# Varying a minibinder against a GYD domain-containing protein

The target is a GYD domain-containing protein from Gammaproteobacteria.

Target sequence: MAQFMVTATYTDSAFAGMANNPHNREEAIGKILSALNMSLESLHMTLGGKLFMVISGTAEAGGALMIVAGASGSVTDISVDEVFSAADQMDWMQSAAAVMGAYKPANA

Starting binder sequence: SERERLEAELAEARAELRELRRERAEVYAQVADIVKEYAEENGVDLEFSDETLRKLRKKAKELEKIGEKIAAVREEILEILIKLAELDN

The predicted pose of the binder on its target:
């Protein structure tokens, strides 16, 4: 399972739809994520109508989420970026050091 | 030769990866169709019905299976490439 930072901007159509059918966005998004076997870590909206959330799941499920959002007409400027912990970064550094010690350049 | 055998295995693995990616793209297109159908009937609010959520869940399971197969094929390709690189030493 991986973590992703998702950002997007609500469209005018989405705001109109939410005004015509007010509902709990966290619950609605949570149901979508649950259907895709993903989970919601946090959900926020800026005063400018930007959506920010951190979710977890597979990359394939993240792709499906991006398509759900895009095909719905609810958001634009969708960005999905995998995010990593400081512990993950340490693991990468240790792995790189081990490979560099074993690496033999092609011209050697 | 071992190089010829490894190159044949690599070609087969790459063909399998291409087919799996095509299958994944088809499932993504089906996800888009599910959402568009809902939006045509209900507008842009993303409060999906239980039926729509069920359809999405089925596609998510298909994507999970395809993703597992893609990961396995990618690992096989990497192993073959390492063996080919070792033959160059």
């Amino acid at each position: 399972m991986a973590q992703f930072m998702v950002t997007a901007t609500y469209t005018d159509s989405a705001f109109a739809g939410m005004a015509n059918n007010p509902h709990n966005r966290e619950e609605a998004i949570g149901k979508i994520l649950s259907a895709l076997n993903m989970s919601l870590e946090s959900l926020h909206m800026t005063l400018g109508g930007k959506l920010f959330m951190v979710i977890s799941g597979t990359a394939e499920a993240g792709g499906a989420l991006m398509i759900v959002a895009g095909a719905s007409g609810s958001v634009t400027d969708i960005s999905v970026d995998e995010v990593f912990s400081a512990a993950d970064q340490m693991d990468w550094m240790q792995s790189a050091a081990a490979v560099m010690g074993a690496y033999k350049p092609a011209n050697a | 030769s071992e190089r010829e055998r490894l190159e044949a295995e690599l070609a087969e693995a790459r063909a399998e990866l291409r087919e799996l990616r095509r299958e994944r793209a088809e499932v993504y297109a089906q996800v888009a169709d599910i959402v568009k159908e809902y939006a045509e009937e209900n507008g842009v609010d993303l409060e999906f019905s239980d039926e729509t959520l069920r359809k999405l869940r089925k596609k998510a399971k298909e994507l999970e299976k395809i993703g597992e197969k893609i990961a396995a094929v990618r690992e096989e390709i990497l192993e073959i490439l390492i063996k080919l690189a070792e033959l160059d030493n």

All structures and effects on binding described here are computed predictions, and none has been tested by experiment.

## 1. V44L

The V44L variant is predicted to have lower affinity than the starting design, our first baseline. Binder Val44, in the loop between the two helices, rests against target Ala14, Gly73 and Ser74. Leucine keeps Gly73 but trades the others for Ser13, suggesting that its longer side chain fits this spot less well.

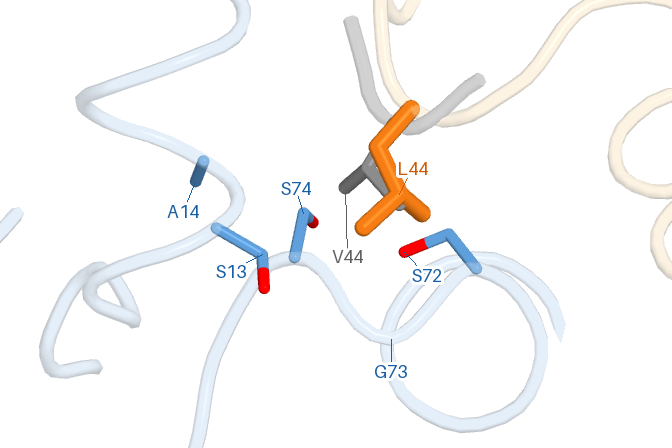
V44L near target Ser13, Ala14, Gly73 and Ser74, with the old side chain gray, the new one orange and target residues blue. Each close-up shows one of several predicted models, with close polar atoms joined by dashes; the description keeps to bonds found in a majority of the models.

## 2. V35L

For V35L, the predicted call is much worse. Binder Val35, on the first helix, nestles against target Val68, Ala71 and Ser72. With leucine there, the binder cannot be placed reliably on the target. Both residues are hydrophobic, so shape is the likely problem: this site may have no room for a longer side chain.

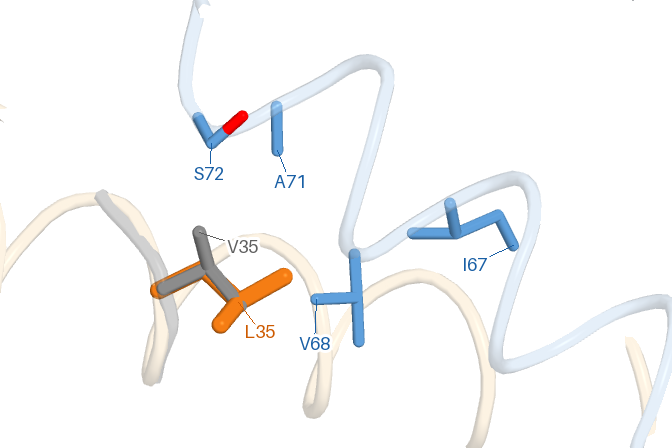
V35L, laid onto the earlier design's pose, beside target Val68, Ala71 and Ser72.

## 3. Y28I + L46W + F48V

Following Y28I + L46W + F48V, the target is expected to be bound far more weakly than by the baseline. Binder Tyr28, on the first helix, hydrogen-bonds to the backbone of target Glu60 and lies across Gly63, Ala64 and Ile67. In the binder's loop, Leu46 meets target Arg25, Ser72 and Ser74, while Phe48 covers Ile32 and Val68.

The variant yields no trustworthy complex. Losing the aromatic rings could leave gaps, and tryptophan could crowd the loop, but their effects cannot be separated.

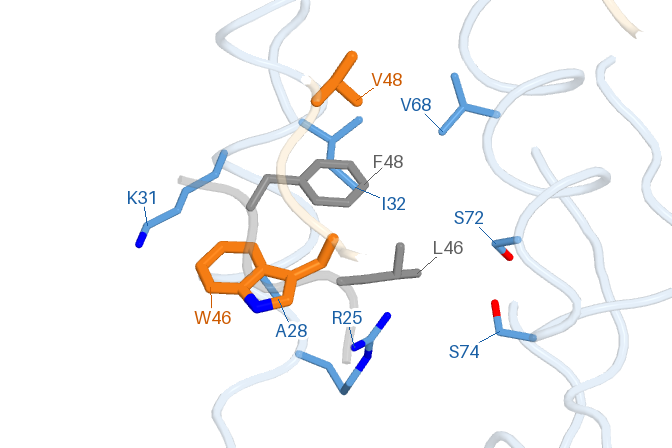
L46W and F48V among target Arg25, Ile32, Val68, Ser72 and Ser74.

## 4. A39L + L46M + L53Y

If you make A39L + L46M + L53Y, predicted binding goes down. On the binder's first helix, Leu39 presses on target Ser72, which alanine only grazed. Binder Met46 leaves Ser72, reaches Tyr10, Ala14 and His23, and forms a backbone hydrogen bond to Arg25. On the second helix, Tyr53 adds target Ala35 to leucine's contacts with Lys31 and Ile32.

Meanwhile, binder Glu47 loses its hydrogen bond to target Asn21. No single change can be blamed, but touching more of the target evidently does not ensure a better fit.

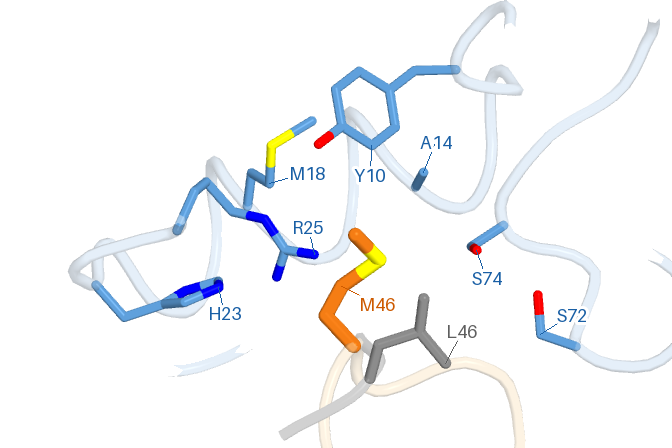
L46M with target Tyr10, Ala14, His23, Arg25, Ser72 and Ser74.

## 5. A32T

The A32T variant is modeled to bind less tightly than the baseline. Binder position 32, on the first helix, only brushes target Ile67 and Ala71 with either residue, so the contacts do not explain the loss. Threonine branches next to the backbone and may sit less comfortably in the helix.

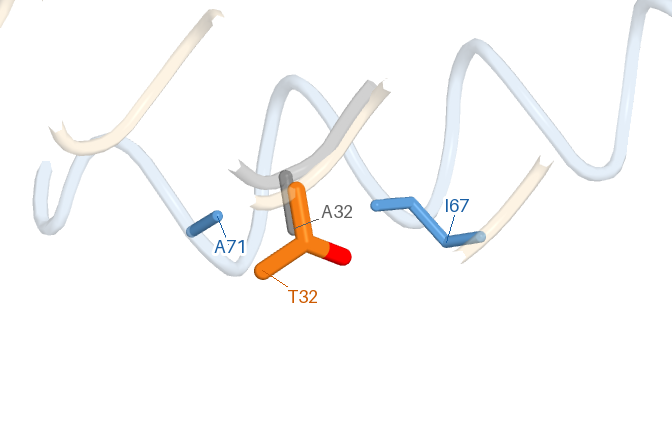
A32T beside target Ile67 and Ala71.

## 6. A39V

Introducing A39V improves the binder's predicted grip. Binder Ala39 scarcely reaches target Ser72, whereas valine packs against it. The extra methyl groups probably fill a small gap between the binder's first helix and the end of a target helix. This variant becomes the baseline.

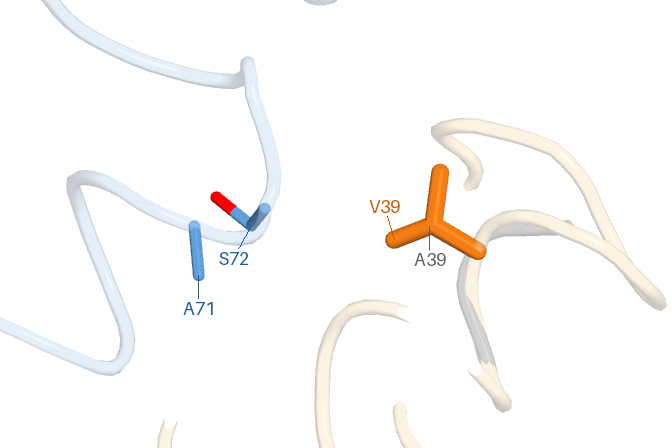
A39V beside target Ala71 and Ser72.

## 7. D45T + L56I + E64N

The D45T + L56I + E64N variant is predicted to be roughly affinity-neutral. Binder loop residue Asp45 only skims target Asn21 and His23, while Thr45 makes a backbone-to-backbone hydrogen bond with Ser72. On the binder's second helix, position 56 shifts from target Val68 to Leu36, and position 64 moves its hydrogen bond from Asn37 to Thr58.

Elsewhere, binder Leu46 gains target Gly17, Val35 loses Ser72, and Glu47 loses its bond to Asn21. Gains and losses may cancel, and the baseline stays.

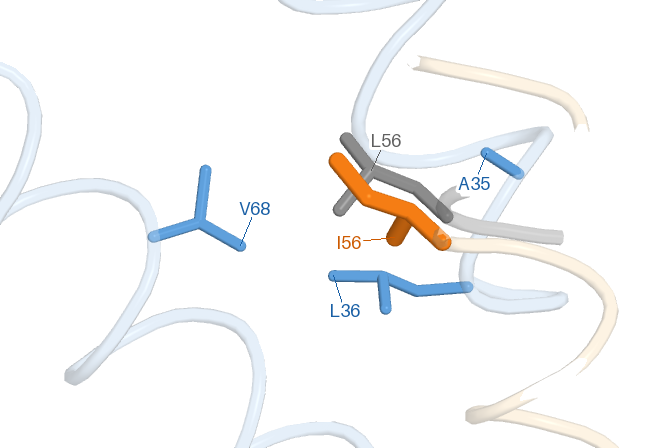
L56I near target Ala35, Leu36 and Val68.

## 8. A60N

For A60N, the predicted call is no real difference. Binder Ala60, on the second helix, sits against target Leu36. Asparagine keeps that contact and hydrogen-bonds to the Leu36 backbone. A new hydrogen bond replaces bonds to water, which may explain the lack of net gain. The change is not kept at this point.

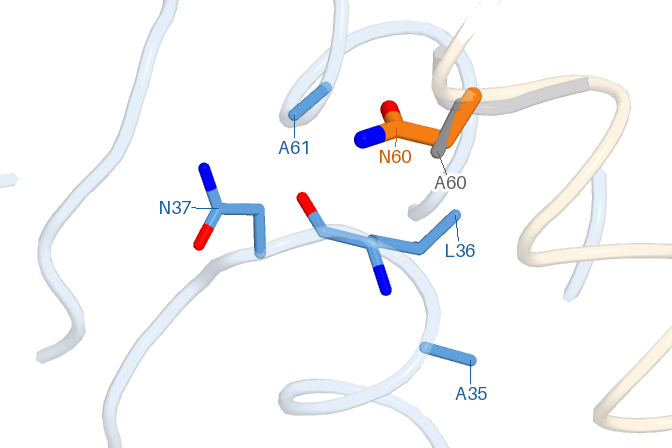
A60N with target Ala35, Leu36, Asn37 and Ala61.

## 9. E64D

Following E64D, the target is expected to be bound about as well as by the baseline. Binder Glu64 hydrogen-bonds to Asn37 in a target loop, while the shorter aspartate makes only glancing contact with Asn37 and Thr58. That bond seems to contribute little. The baseline retains glutamate.

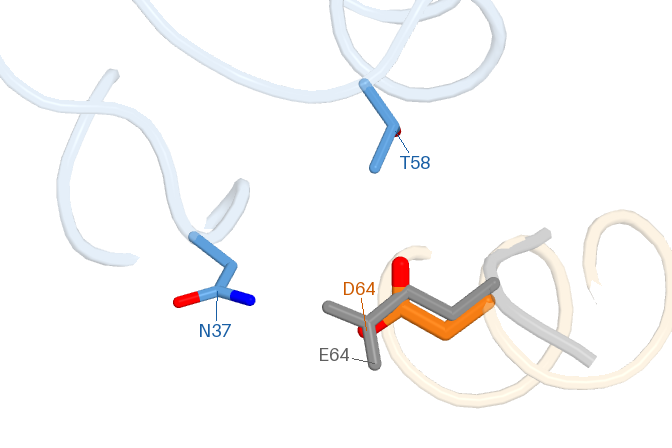
E64D near target Asn37 and Thr58.

## 10. A32E + D45T + A60N

If you make A32E + D45T + A60N, predicted binding goes up. Binder Glu32 packs against target Ile67, presumably through the hydrocarbon part of its side chain. Binder Thr45 again pairs its backbone with that of target Ser72, and Asn60 again bonds to the Leu36 backbone. Binder Leu46 gains target Gly17, while Val31 loses Ile67.

A60N was neutral alone and D45T belonged to a neutral combination. It is tempting to credit A32E, but it has not been tried alone, and the changes may act together. All three enter the baseline.

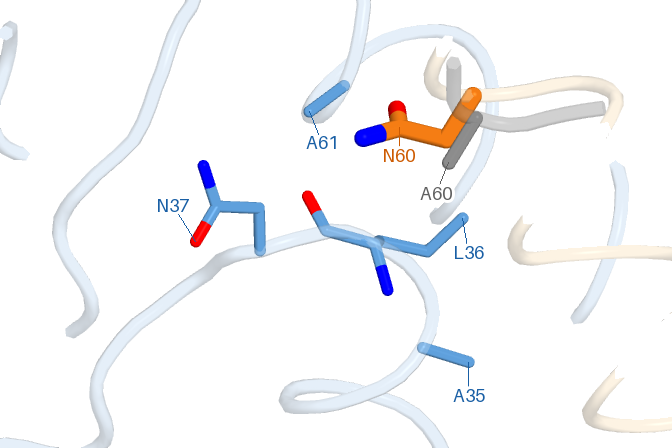
A60N, one of this variant's changes, with target Leu36, Asn37 and Ala61.

## 11. L46M

The L46M variant is modeled to bind about as tightly as the baseline. Binder Leu46 now lies against target Ala14, Gly17, Met18, His23 and Arg25, with a backbone hydrogen bond to Arg25. Flexible methionine keeps all of these and extends to Tyr10 and Ser74, but binder Thr45 loses its backbone bond to Ser72. The wider reach may be offset by that loss. Leucine stays.

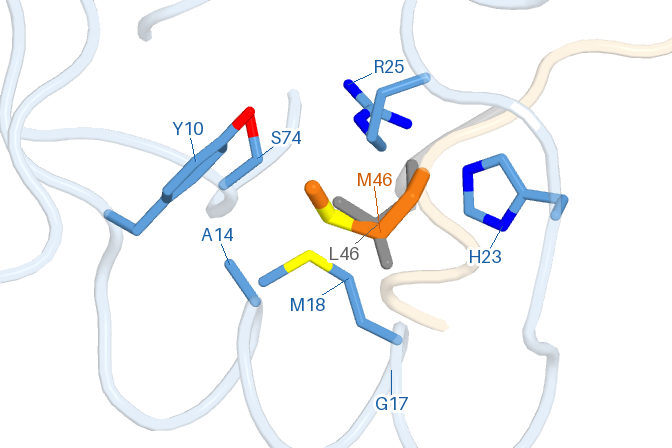
L46M among target Tyr10, Ala14, Gly17, Met18, His23, Arg25 and Ser74.

## 12. V44P

Introducing V44P tightens the binder's predicted hold. In this baseline, binder Val44 touches target Ser13, Gly73 and Ser74, and proline keeps only Gly73. However, binder Thr45 gains a backbone hydrogen bond to target Ser74, Arg24 packs against Glu60, and Val31 regains Ile67. Binder Leu46 withdraws from target Ala14, Gly17 and Met18.

Proline restricts the backbone and may hold the loop in a shape that suits the target. Together with the leucine result, this suggests that loop geometry matters more here than reach. V44P joins the baseline.

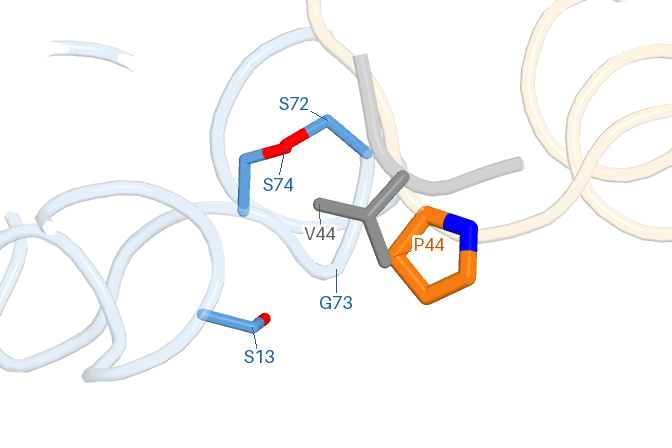
V44P near target Ser13, Ser72, Gly73 and Ser74.

## 13. E47D + R57A + I80L

The E47D + R57A + I80L variant is predicted to leave affinity about the same. Binder loop position 47 only grazes target Asn24 and Ala28 with either acid. On the second helix, Ala57 still meets target Ala35, suggesting that arginine's long, charged end is dispensable. Binder position 80 has no consistent target contact before or after. None of these changes is kept.

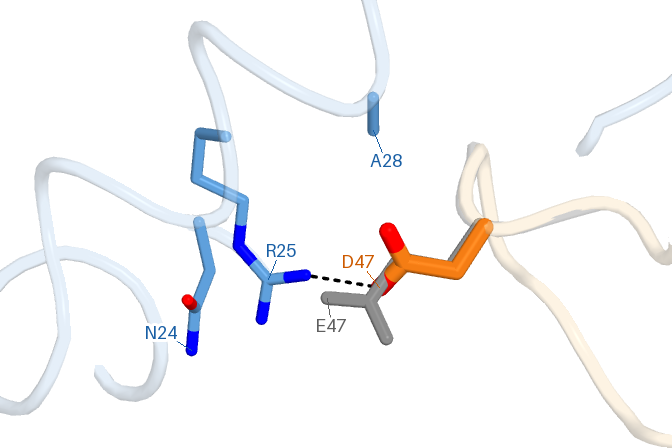
E47D near target Asn24, Arg25 and Ala28.

## 14. L56P

For L56P, the predicted call is far worse. Binder Leu56 packs against target Val68, whereas proline only brushes Leu36. The binder shifts on the target, and its Leu46 loses target Ile32. Proline lacks the backbone NH needed for helical hydrogen bonding, so it probably distorts the second helix as well as removing a hydrophobic contact. The residue that suits the loop at position 44 is costly within this helix.

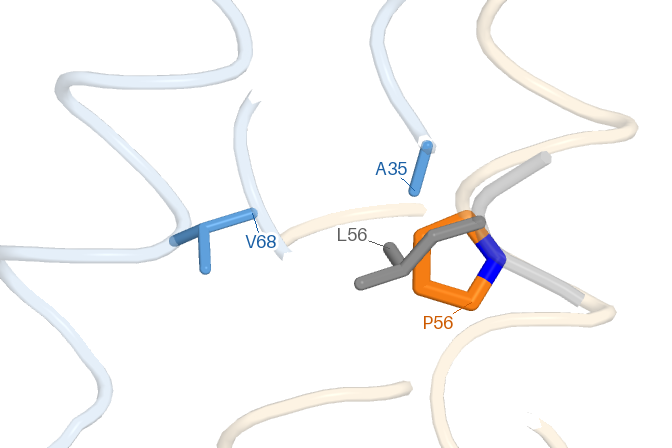
L56P near target Ala35 and Val68.

## 15. V31H

Following V31H, the target is expected to be bound less well than by the baseline. Binder Val31, on the first helix, rests on target Ile67. Histidine meets Ala64 instead, and binder Arg24 stops packing against target Glu60. A bulkier, polar ring is probably a poor match for this nonpolar face of the target helix.

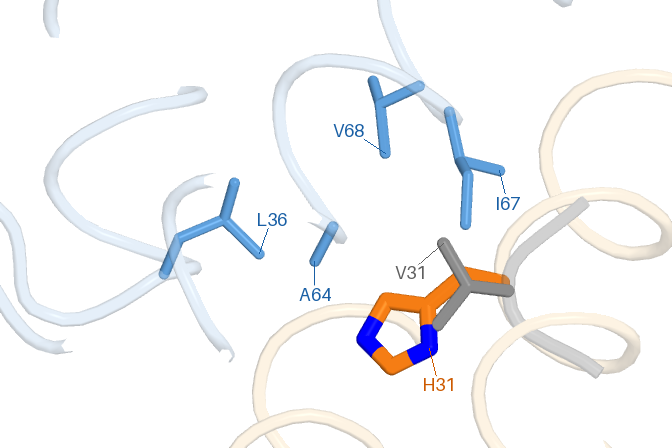
V31H with target Leu36, Ala64, Ile67 and Val68.

## 16. V39I

If you make V39I, predicted binding stays about level. Both residues at binder position 39 pack against target Ser72. Valine apparently fills the useful space already, and isoleucine's additional carbon finds no new partner. The baseline keeps valine.

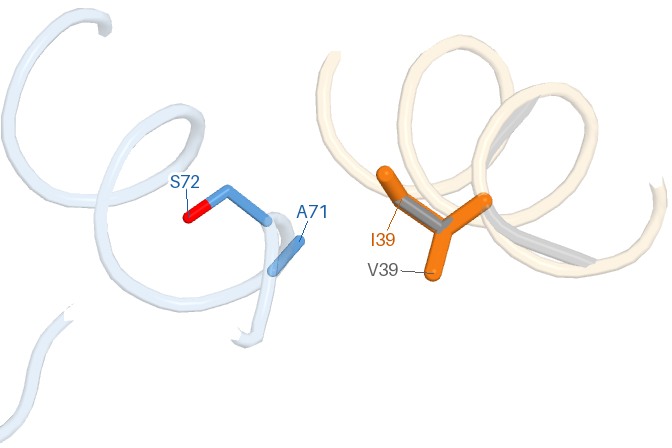
V39I beside target Ala71 and Ser72.

## 17. E47D

The E47D variant is modeled to bind about as tightly as the baseline. Binder Glu47 has only slight contact with target Asn24 and Ala28, and aspartate has no lasting contact at all. Tried alone, the change supports the view that this side chain is peripheral. It is not kept.

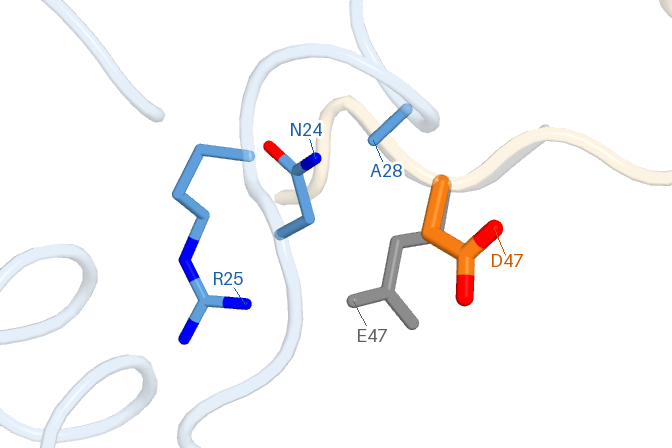
E47D alone, near target Asn24, Arg25 and Ala28.

## 18. E32D

Introducing E32D leaves the predicted grip essentially unchanged. Binder Asp32 packs against target Ile67 as glutamate does, and binder Lys36 picks up target Ala71. Glutamate's full length therefore seems unnecessary, although these contacts do not reveal whether the negative charge matters. Glu32 stays.

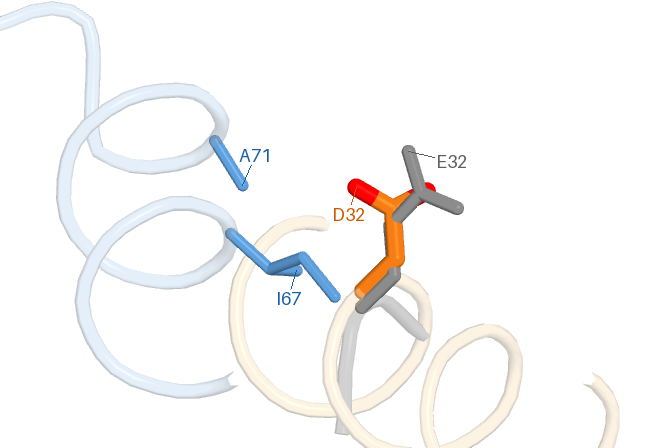
E32D beside target Ile67 and Ala71.

## 19. N60H

The N60H variant is predicted to reduce affinity. Binder His60 preserves asparagine's packing and hydrogen bond with target Leu36 and adds Ala61. Farther away, binder Arg24 loses its packing against target Glu60, and Leu46 trades Ile32 and Ser72 for Tyr10, Ala14 and Gly17. Since alanine and asparagine both fit here, the larger ring may be nudging the binder out of its preferred position.

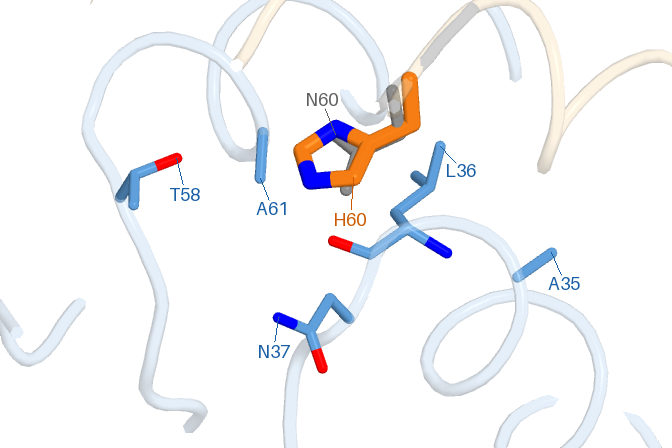
N60H with target Leu36, Asn37 and Ala61.

## The best design

The best design overall is variant 12, which carries A32E + A39V + V44P + D45T + A60N and is predicted to bind far better than the starting design.

Final binder sequence: SERERLEAELAEARAELRELRRERAEVYAQVEDIVKEYVEENGPTLEFSDETLRKLRKKNKELEKIGEKIAAVREEILEILIKLAELDN

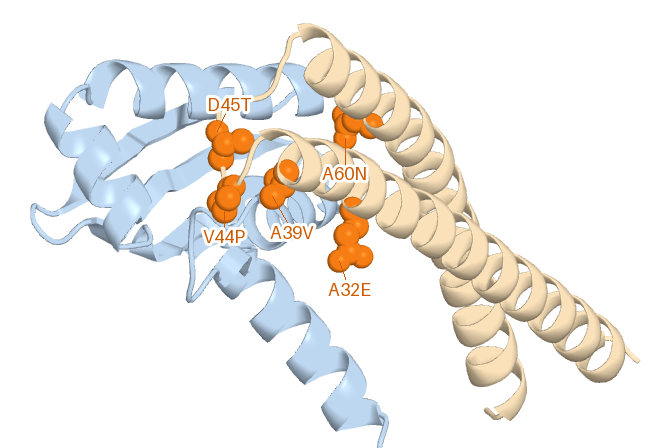
The final complex, with the target pale blue, the binder pale orange and side chains that differ from the start as orange spheres.

## What this target wants from a binder

The predictions favor closely fitted, mostly nonpolar side chains along the target helix running from Glu60 to Ser72. On the binder, that means valine at 31 against target Ile67, valine at 35 against Val68 and Ala71, and valine or isoleucine at 39 against Ser72. Either acidic residue serves at binder position 32. Binder Tyr28 and Phe48 appear to supply broad aromatic packing, though neither was changed alone, and Arg24, never varied, forms a salt bridge with target Glu60.

In the binder's loop, the predictions favor proline at 44, with the Thr45 backbone bonding to target Ser72 and Ser74, and leucine or methionine at 46. On the second helix, binder Leu53 covers target Lys31 and Ile32, Leu56 meets Val68, and a small residue such as asparagine at 60 fits against Leu36. Binder positions 47, 57 and 64 appear more forgiving.

The changes to avoid, by these predictions, are leucine at binder position 35 or 44, histidine at 31 or 60, threonine at 32, proline at 56, and replacing Tyr28, Leu46 and Phe48 together as in variant 3. Extra contacts alone are a poor guide, because a larger side chain can gain them while the rest of the interface slips.